Recognition of gluconokinase by a helical minibinder

A lone lysine, just beyond a glycine-rich loop, marked the site on gluconokinase from Alphaproteobacteria where an 82-residue minibinder was modelled. None of these binders was made or assayed, so the structures and binding effects are all predictions.

Target sequence: MSGAVPRAIVVMGPSGCGKTTLAHALANALGWTFIEGDELHPPANRARMAAGIALSDHDREPFLDAVGDALVASPRGAVASCSALKRSYRDRLRARVGNVLFVLPMLDRSGLEQRMTSRPGHFMPVSLLESQLATLEAPTGEENACLLDGHLSGAQQVSQVLQELAACKAKNS

Starting binder: MDRIELIARLKRFAENGEDIEVILRLVRAARREFSDSDDDELNDAIDTFYGIADQIDVLPGPDDFDEVLREAVREIVRLLEQ

Co-folded model of the target and the binder:
């Protein structure tokens, strides 16, 4: 599907990387719908969470399909906040949506820790941070993805994503 | 749901550790009604709550899960009260 600028963006990454703030800012800048991916877990997944039962990759498949469906249902375009840490999760979203841009604010462990400890009273379990970083499969050059320096300001991150969208259009002209 | 009622219900969860299905709906309301691109602290606190709920198997034992969720909710309450 050459030539089309994506109408779907997924801002991905571990908890604490600023993905939701960036997703809101992008949606505002583009005039697109903001989608909170975490609210789209089906009832079975919410029941597992309520029972303290871990979700498997298979449990996440209908959740990822729901995120994809929400993205395509937004005719002007949409930006979702969704961790999407594994390549297989992103592949499933890509299969459902087609032309989607993944955006990852890049922070290593020390960057995430600094971002969190700069906030008096902020709570983050170390084991959650470590698990999410161990799970993260950063997009490669094969994926339609924009890897941002997570230390940039929100405005700088928005600007770079908009430049990436413009570059996508230019590559297909 | 208004902000005062939402805060009161979140506080009851933080004190009692009851129905997680209810807390998931209350946190959704917090995200939809009261977060935006300028509220990075609230956004990260909500993302942390969802991260905890999604990945219970990487946390210490079941007693710690309930207390860890309560702590995440206490942060959300604090930020909503600002």
């Amino acid at each position: 599907m050459s030539g089309a600028v994506p109408r779907a963006i997924v801002v991905m990454g571990p908890s604490g990387c600023g993905k939701t703030t960036l997703a809101h800012a992008l949606a505002n800048a583009l005039g697109w719908t903001f989608i909170e991916g975490d609210e789209l877990h089906p009832p079975a997944n919410r029941a597992r969470m309520a029972a303290g039962i871990a979700l498997s990759d298979h449990d996440r498949e209908p959740f990822l399909d729901a995120v994809g469906d929400a993205l395509v249902a937004s005719p002007r375009g949409a930006v979702a906040s969704c961790s999407a840490l594994k390549r297989s999760y992103r592949d499933r979203l890509r299969a459902r949506v087609g032309n989607v841009l993944f955006v990852l604010p890049m922070l290593d462990r020390s960057g995430l820790e600094q971002r969190m400890t700069s906030r008096p009273g902020h709570f983050m379990p170390v084991s959650l941070l470590e698990s999410q970083l161990a799970t993260l499969e950063a997009p490669t050059g094969e994926e339609n993805a924009c890897l941002l320096d997570g230390h940039l300001s929100g405005a700088q991150q928005v600007s770079q994503v908009l430049q990436e969208l413009a570059a996508c259009k230019a590559k297909n002209s | 749901m208004d902000r005062i009622e939402l805060i009161a219900r979140l506080k009851r969860f933080a004190e009692n550790g009851e129905d997680i299905e209810v807390i998931l709906r209350l946190v959704r309301a917090a995200r939809r009604e009261f977060s935006d691109s300028d509220d990075d602290e609230l956004n990260d606190a909500i993302d942390t709550f969802y991260g905890i709920a999604d990945q219970i198997d990487v946390l210490p034992g079941p007693d710690d899960f309930d207390e860890v969720l309560r702590e995440a909710v206490r942060e959300i309450v604090r930020l909503l009260e600002q």

That lysine, target K19, formed a salt bridge with D47 in the binder's third helix, which also reached target R115, R119 and R60. Binder helix 2 lay along target E36, E39 and R46, and helix 4 met the target loop around F123. Each round applied substitutions to the template, meaning the best design up to that point.

Round 1. T48V in helix 3 and V68S in helix 4 were together computed to be neutral. Binder V48 kept the threonine's contact with target M124 and added F123, while the smaller S68 left F123 and only grazed P125. Binder E75 lost its hydrogen bonds to that loop. Gains and losses may have cancelled, and the starting design remained the template.

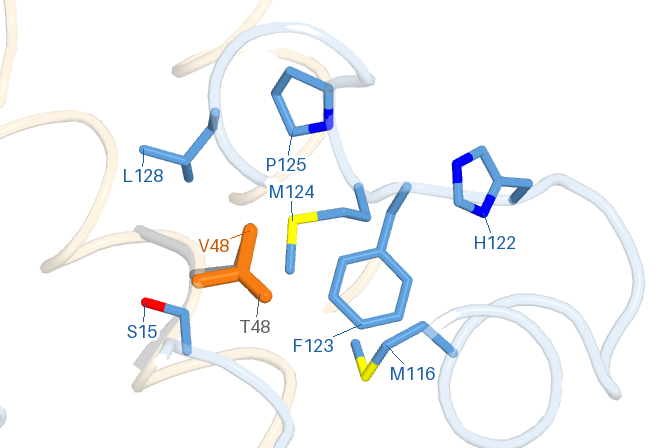
T48V near target F123 and M124, with the old side chain gray, the new one orange and target residues blue. These views use one predicted model apiece and draw its polar contacts as dashes; the text counts only contacts that most of the models share.

Round 2. E21D and L24E, both in helix 2, were predicted to impair binding and were dropped. Binder D21 preserved the salt bridge to target R46, but E24 hardly reached the arginine against which leucine had rested. Binder R28 also lost its bridge to target E39 and sat near the like charge of R46. An added acid apparently did not make up for lost nonpolar contact.

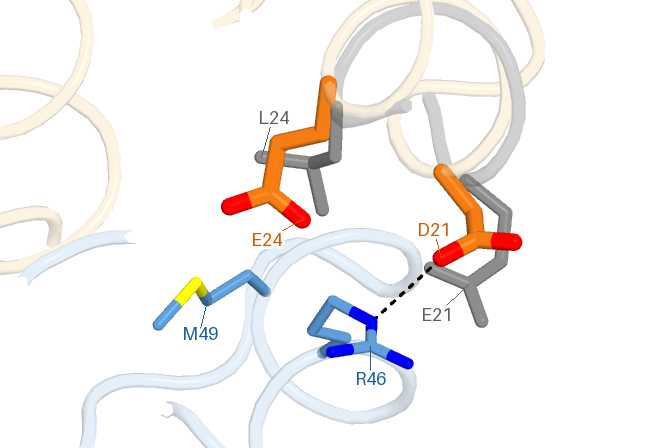
E21D and L24E beside target R46 and M49.

Round 3. S37A, in the loop before helix 3, and E75Y, in helix 4, were predicted to improve binding, and both entered the template. Binder A37 touched target H24 and A25 as serine had. Y75 exchanged the glutamate's hydrogen bonds for packing along target G121, H122 and F123, a surface plausibly suited to an aromatic ring. Hydrogen bonds also appeared from binder S35 to target H24 and from binder D44 to the target G18 backbone. Neither substitution could be credited alone.

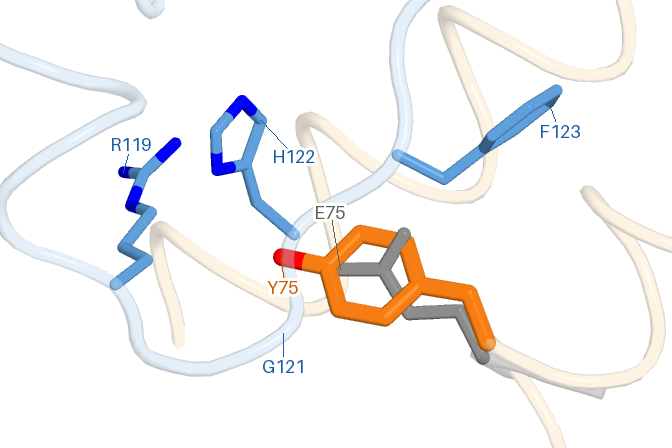
E75Y with target G121, H122 and F123.

Round 4. Y50W in helix 3 and L59D in the following loop left predicted binding about the same, so the template stood. The larger binder ring extended from target D38 to E39, while position 59 gave up a marginal contact with target S127. Neighboring binder V58 lost its backbone hydrogen bond to S127, perhaps offsetting the gain.

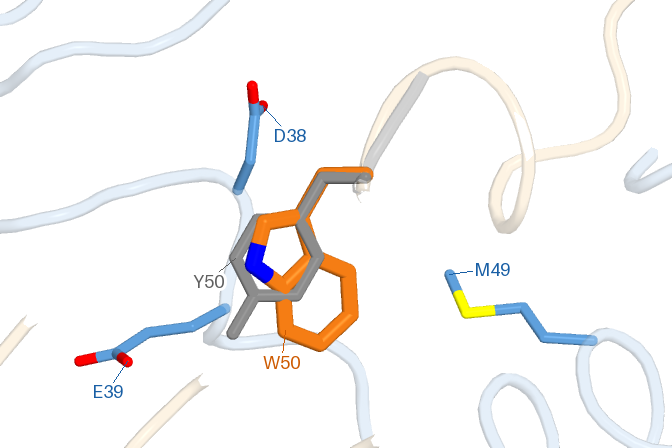
Y50W beside target D38, E39 and M49.

Round 5. The pairing of A53D in helix 3 with L59A in the loop was computed to be unfavorable and was not retained. Binder D53 still lay against target M49, and A59 had no stable partner. Binder I56 lost contact with target G52 and I53. Placing a carboxylate against methionine may have cost hydration without supplying a countercharge.

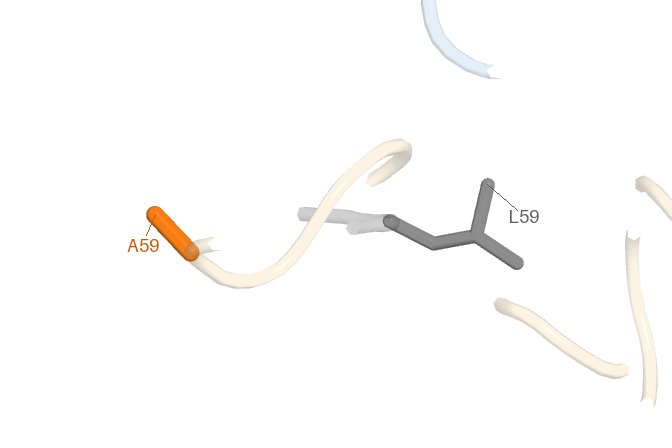
L59A, with the old binder laid onto the new pose and no target residue near enough to draw.

Round 6. D44L in helix 3 and Y75L in helix 4 were predicted to impair binding, leaving the template unchanged. Binder L44 reached target M116 but could not reproduce the aspartate's salt bridges to R115 and R119 or its hydrogen bond to G18. L75 no longer covered target F123, and binder D47 lost its bridge to target K19. Nonpolar contact seemed a poor replacement for this charged network.

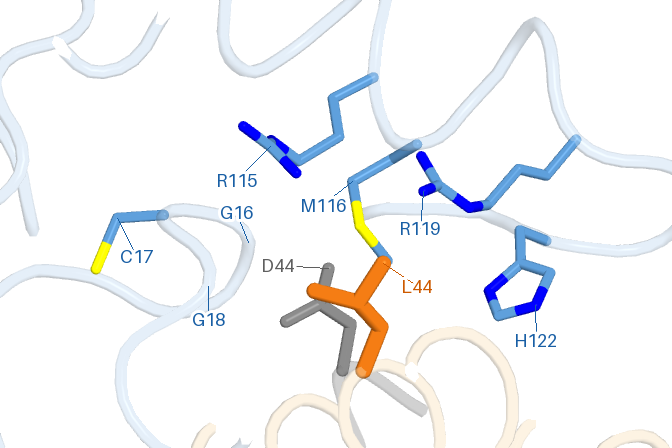
D44L among target G18, R115, M116 and R119.

Round 7. R28T in helix 2 and E41D in helix 3 were computed to be unfavorable and were set aside. Binder T28 still touched target E39, and D41 even gained a salt bridge to target R119, so the local contacts did not explain the result. The cost may have arisen elsewhere, since binder D44 and D54 lost hydrogen bonds to target G18 and R60, respectively.

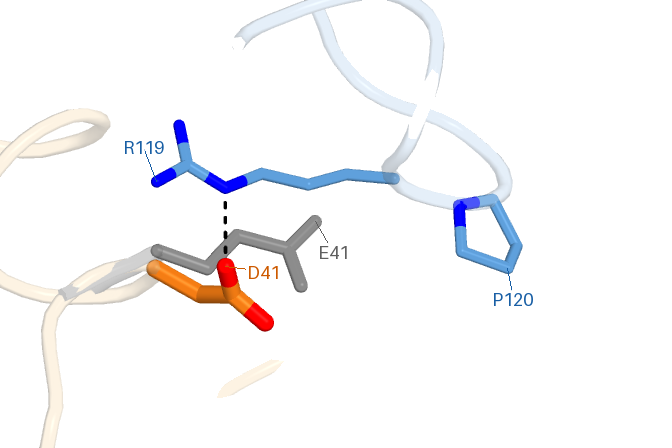
E41D next to target R119 and P120.

Round 8. D54H, at the end of helix 3, combined with Y75K was predicted to impair binding. Binder H54 contacted target D38, H41 and M49 and kept the backbone hydrogen bond to R60, but forfeited the salt bridge. K75 gained a hydrogen bond to the target P120 backbone while losing F123. Either loss could have mattered, and neither substitution was kept.

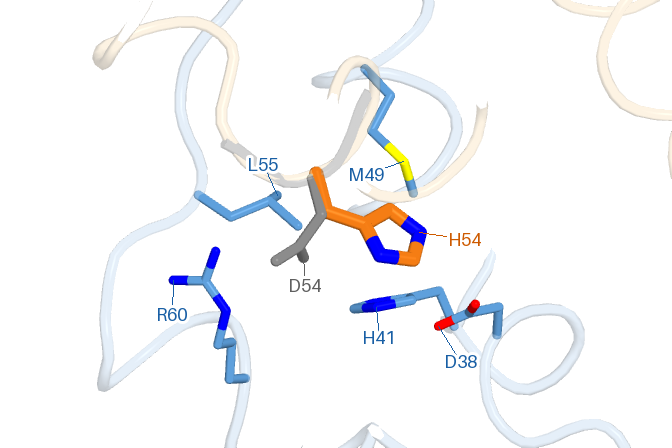
D54H among target D38, H41, M49 and R60.

Round 9. Two helix 3 substitutions, D40T and T48S, were computed to be strongly unfavorable and were discarded. Binder D40 had hydrogen-bonded to target T21 and bridged R115 and R119, whereas threonine merely brushed all three. S48, lacking threonine's methyl group, made only glancing contact with target M124 and its surroundings. The helix appeared to loosen at two points at once.

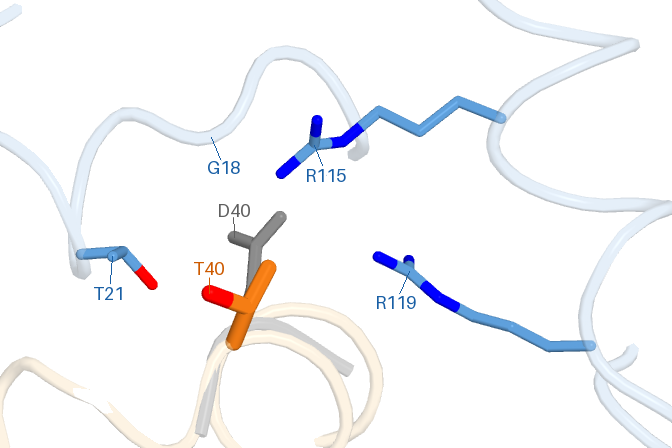
D40T facing target T21, R115 and R119.

Round 10. D44S and D54R, also in helix 3, were predicted to impair binding severely, and the template stayed. The variant could not be placed reliably on the target, so its contacts were unknown. Both binder aspartates had paired with target arginines. Removing those charges, and introducing a positive one where target R60 had been the partner, offered a likely explanation.

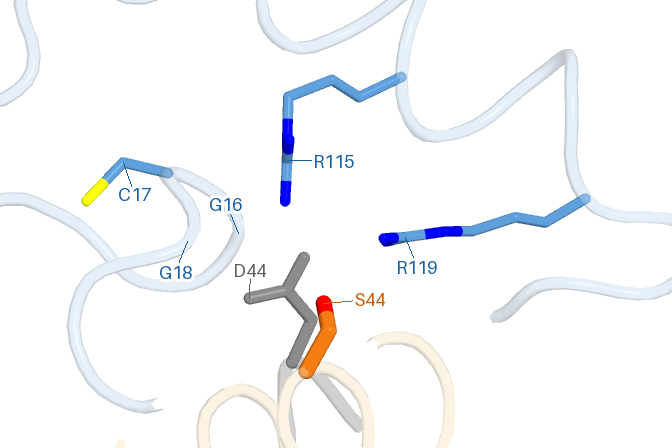
D44S laid onto the earlier design's pose, near target G18, R115 and R119.

Round 11. T48I in helix 3 and L59F in the loop were computed to be favorable and were carried forward. Binder I48 kept the contact with target M124 using a wholly nonpolar side chain. F59 settled against target P125, whereas leucine had only skimmed S127. Binder Q55 gained a hydrogen bond to target S131, although V58 lost its own to S127. Better hydrophobic matching probably helped, but the two contributions were not separated.

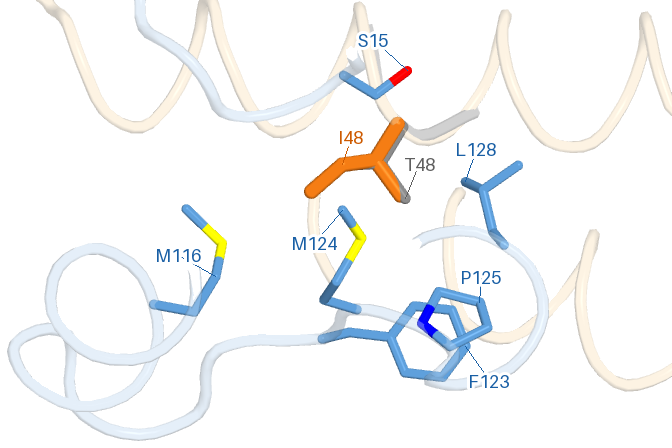
T48I with target F123, M124 and P125.

Round 12. D40N in helix 3 and E71H in helix 4 were predicted to impair binding and were not adopted. Binder N40 retained the hydrogen bond and packing with target T21 but lost both arginine salt bridges. H71 touched target F123 as glutamate had. Because asparagine nearly matches aspartate in shape, the result pointed to the charge at position 40, though an effect of H71 remained possible.

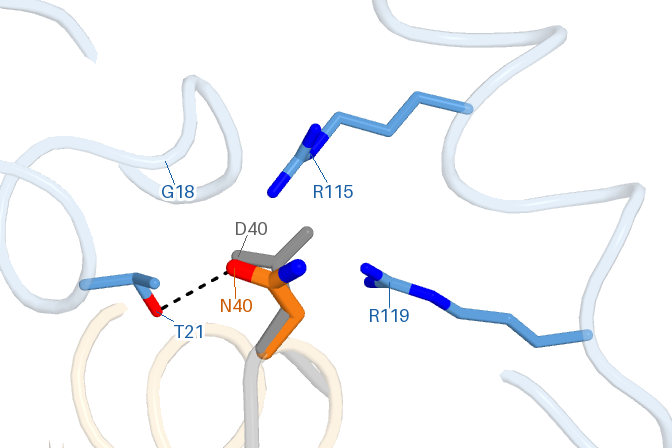
D40N beside target T21, R115 and R119.

Round 13. The adjacent helix 3 substitutions D47N and I48Y were computed to be highly unfavorable, so the template was retained. Binder N47 kept hydrogen bonds to target S15 and T20 and escaped the like charge of E36, but lost the bridge to K19. Y48 spread from target M124 to S15, G16, M116 and P125, while binder D44 lost its bond to target G18. Lost charge, crowding by tyrosine, or both may have been responsible.

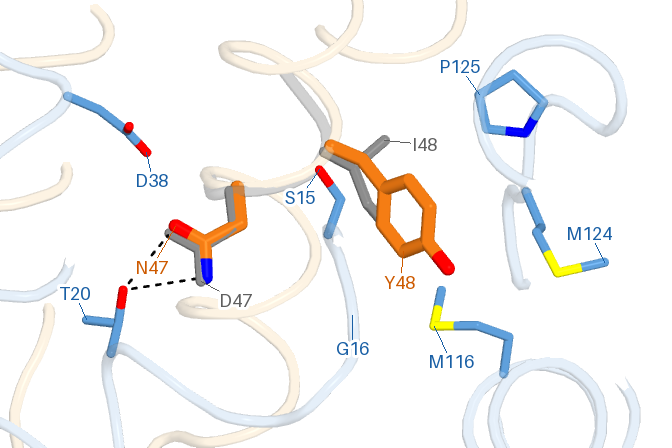
D47N and I48Y near target S15, T20, M116 and M124.

Round 14. With I20V and R31T in helix 2, predicted binding was essentially unchanged, and neither was taken up. Binder V20 still met target A50. T31 stayed against target E36 but lost the arginine's salt bridge to it and the hydrogen bond to T20, suggesting that these links contributed little overall.

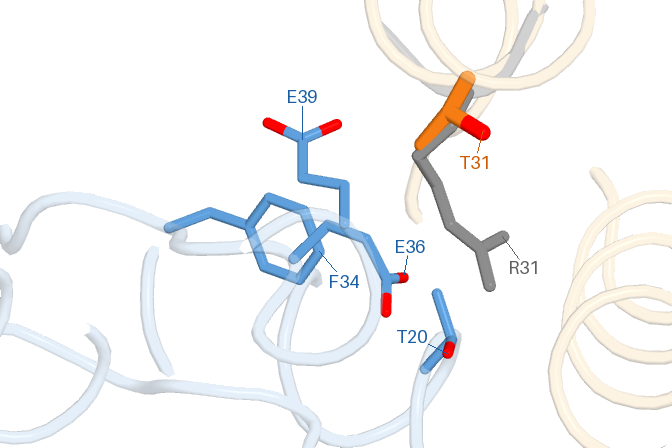
R31T with target T20, F34 and E36.

Round 15. D36N, in the loop before helix 3, and V68S were predicted to improve binding and joined the template. Binder residue 36 only grazed target H24 in either form, and S68 withdrew from valine's packing against target F123 and P125. These contacts did not explain the gain, which may have been indirect: binder Q55 and V58 gained hydrogen bonds to target Q132 and S127, and binder R28 no longer sat near target R46. V68S had been part of a neutral pair in round 1, so its own effect remained uncertain.

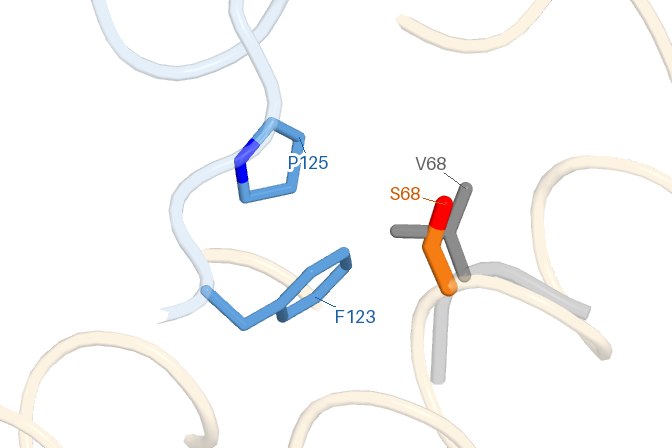
V68S beside target F123 and P125.

This last template was the best design overall. It carried D36N, S37A, T48I, L59F, V68S and E75Y, had a confidently modelled interface, and was predicted to bind far better than the start.

Final binder: MDRIELIARLKRFAENGEDIEVILRLVRAARREFSNADDDELNDAIDIFYGIADQIDVFPGPDDFDESLREAVRYIVRLLEQ

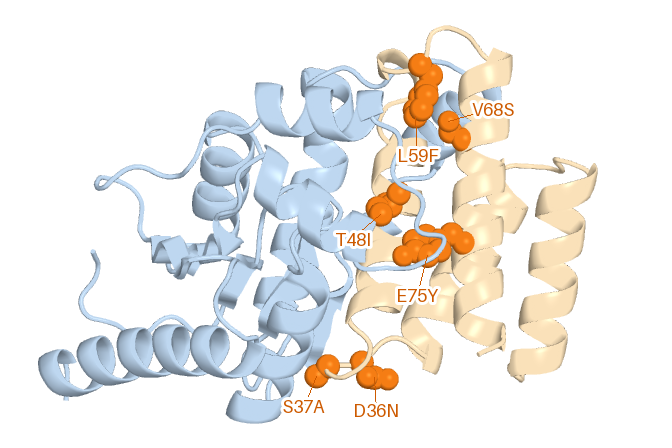
The final complex, with the target pale blue, the binder pale orange and side chains that differ from the start as orange spheres.

The predictions favored an acidic face on binder helix 3, with D40 and D44 toward target R115 and R119, D47 toward K19, and D54 toward R60. Every variant that removed one of these charges fared worse, although each carried a second substitution. Around this core, they favored nonpolar or aromatic side chains against the target loop from H122 to P125: isoleucine at binder position 48, phenylalanine at 59 and tyrosine at 75. Binder positions 20, 31, 50 and 68 appeared more tolerant. On the same paired evidence, the choices to avoid were neutralizing or reversing the four aspartates, serine or tyrosine at 48, leucine or lysine at 75, and acids in place of the nonpolar residues at 24 and 53.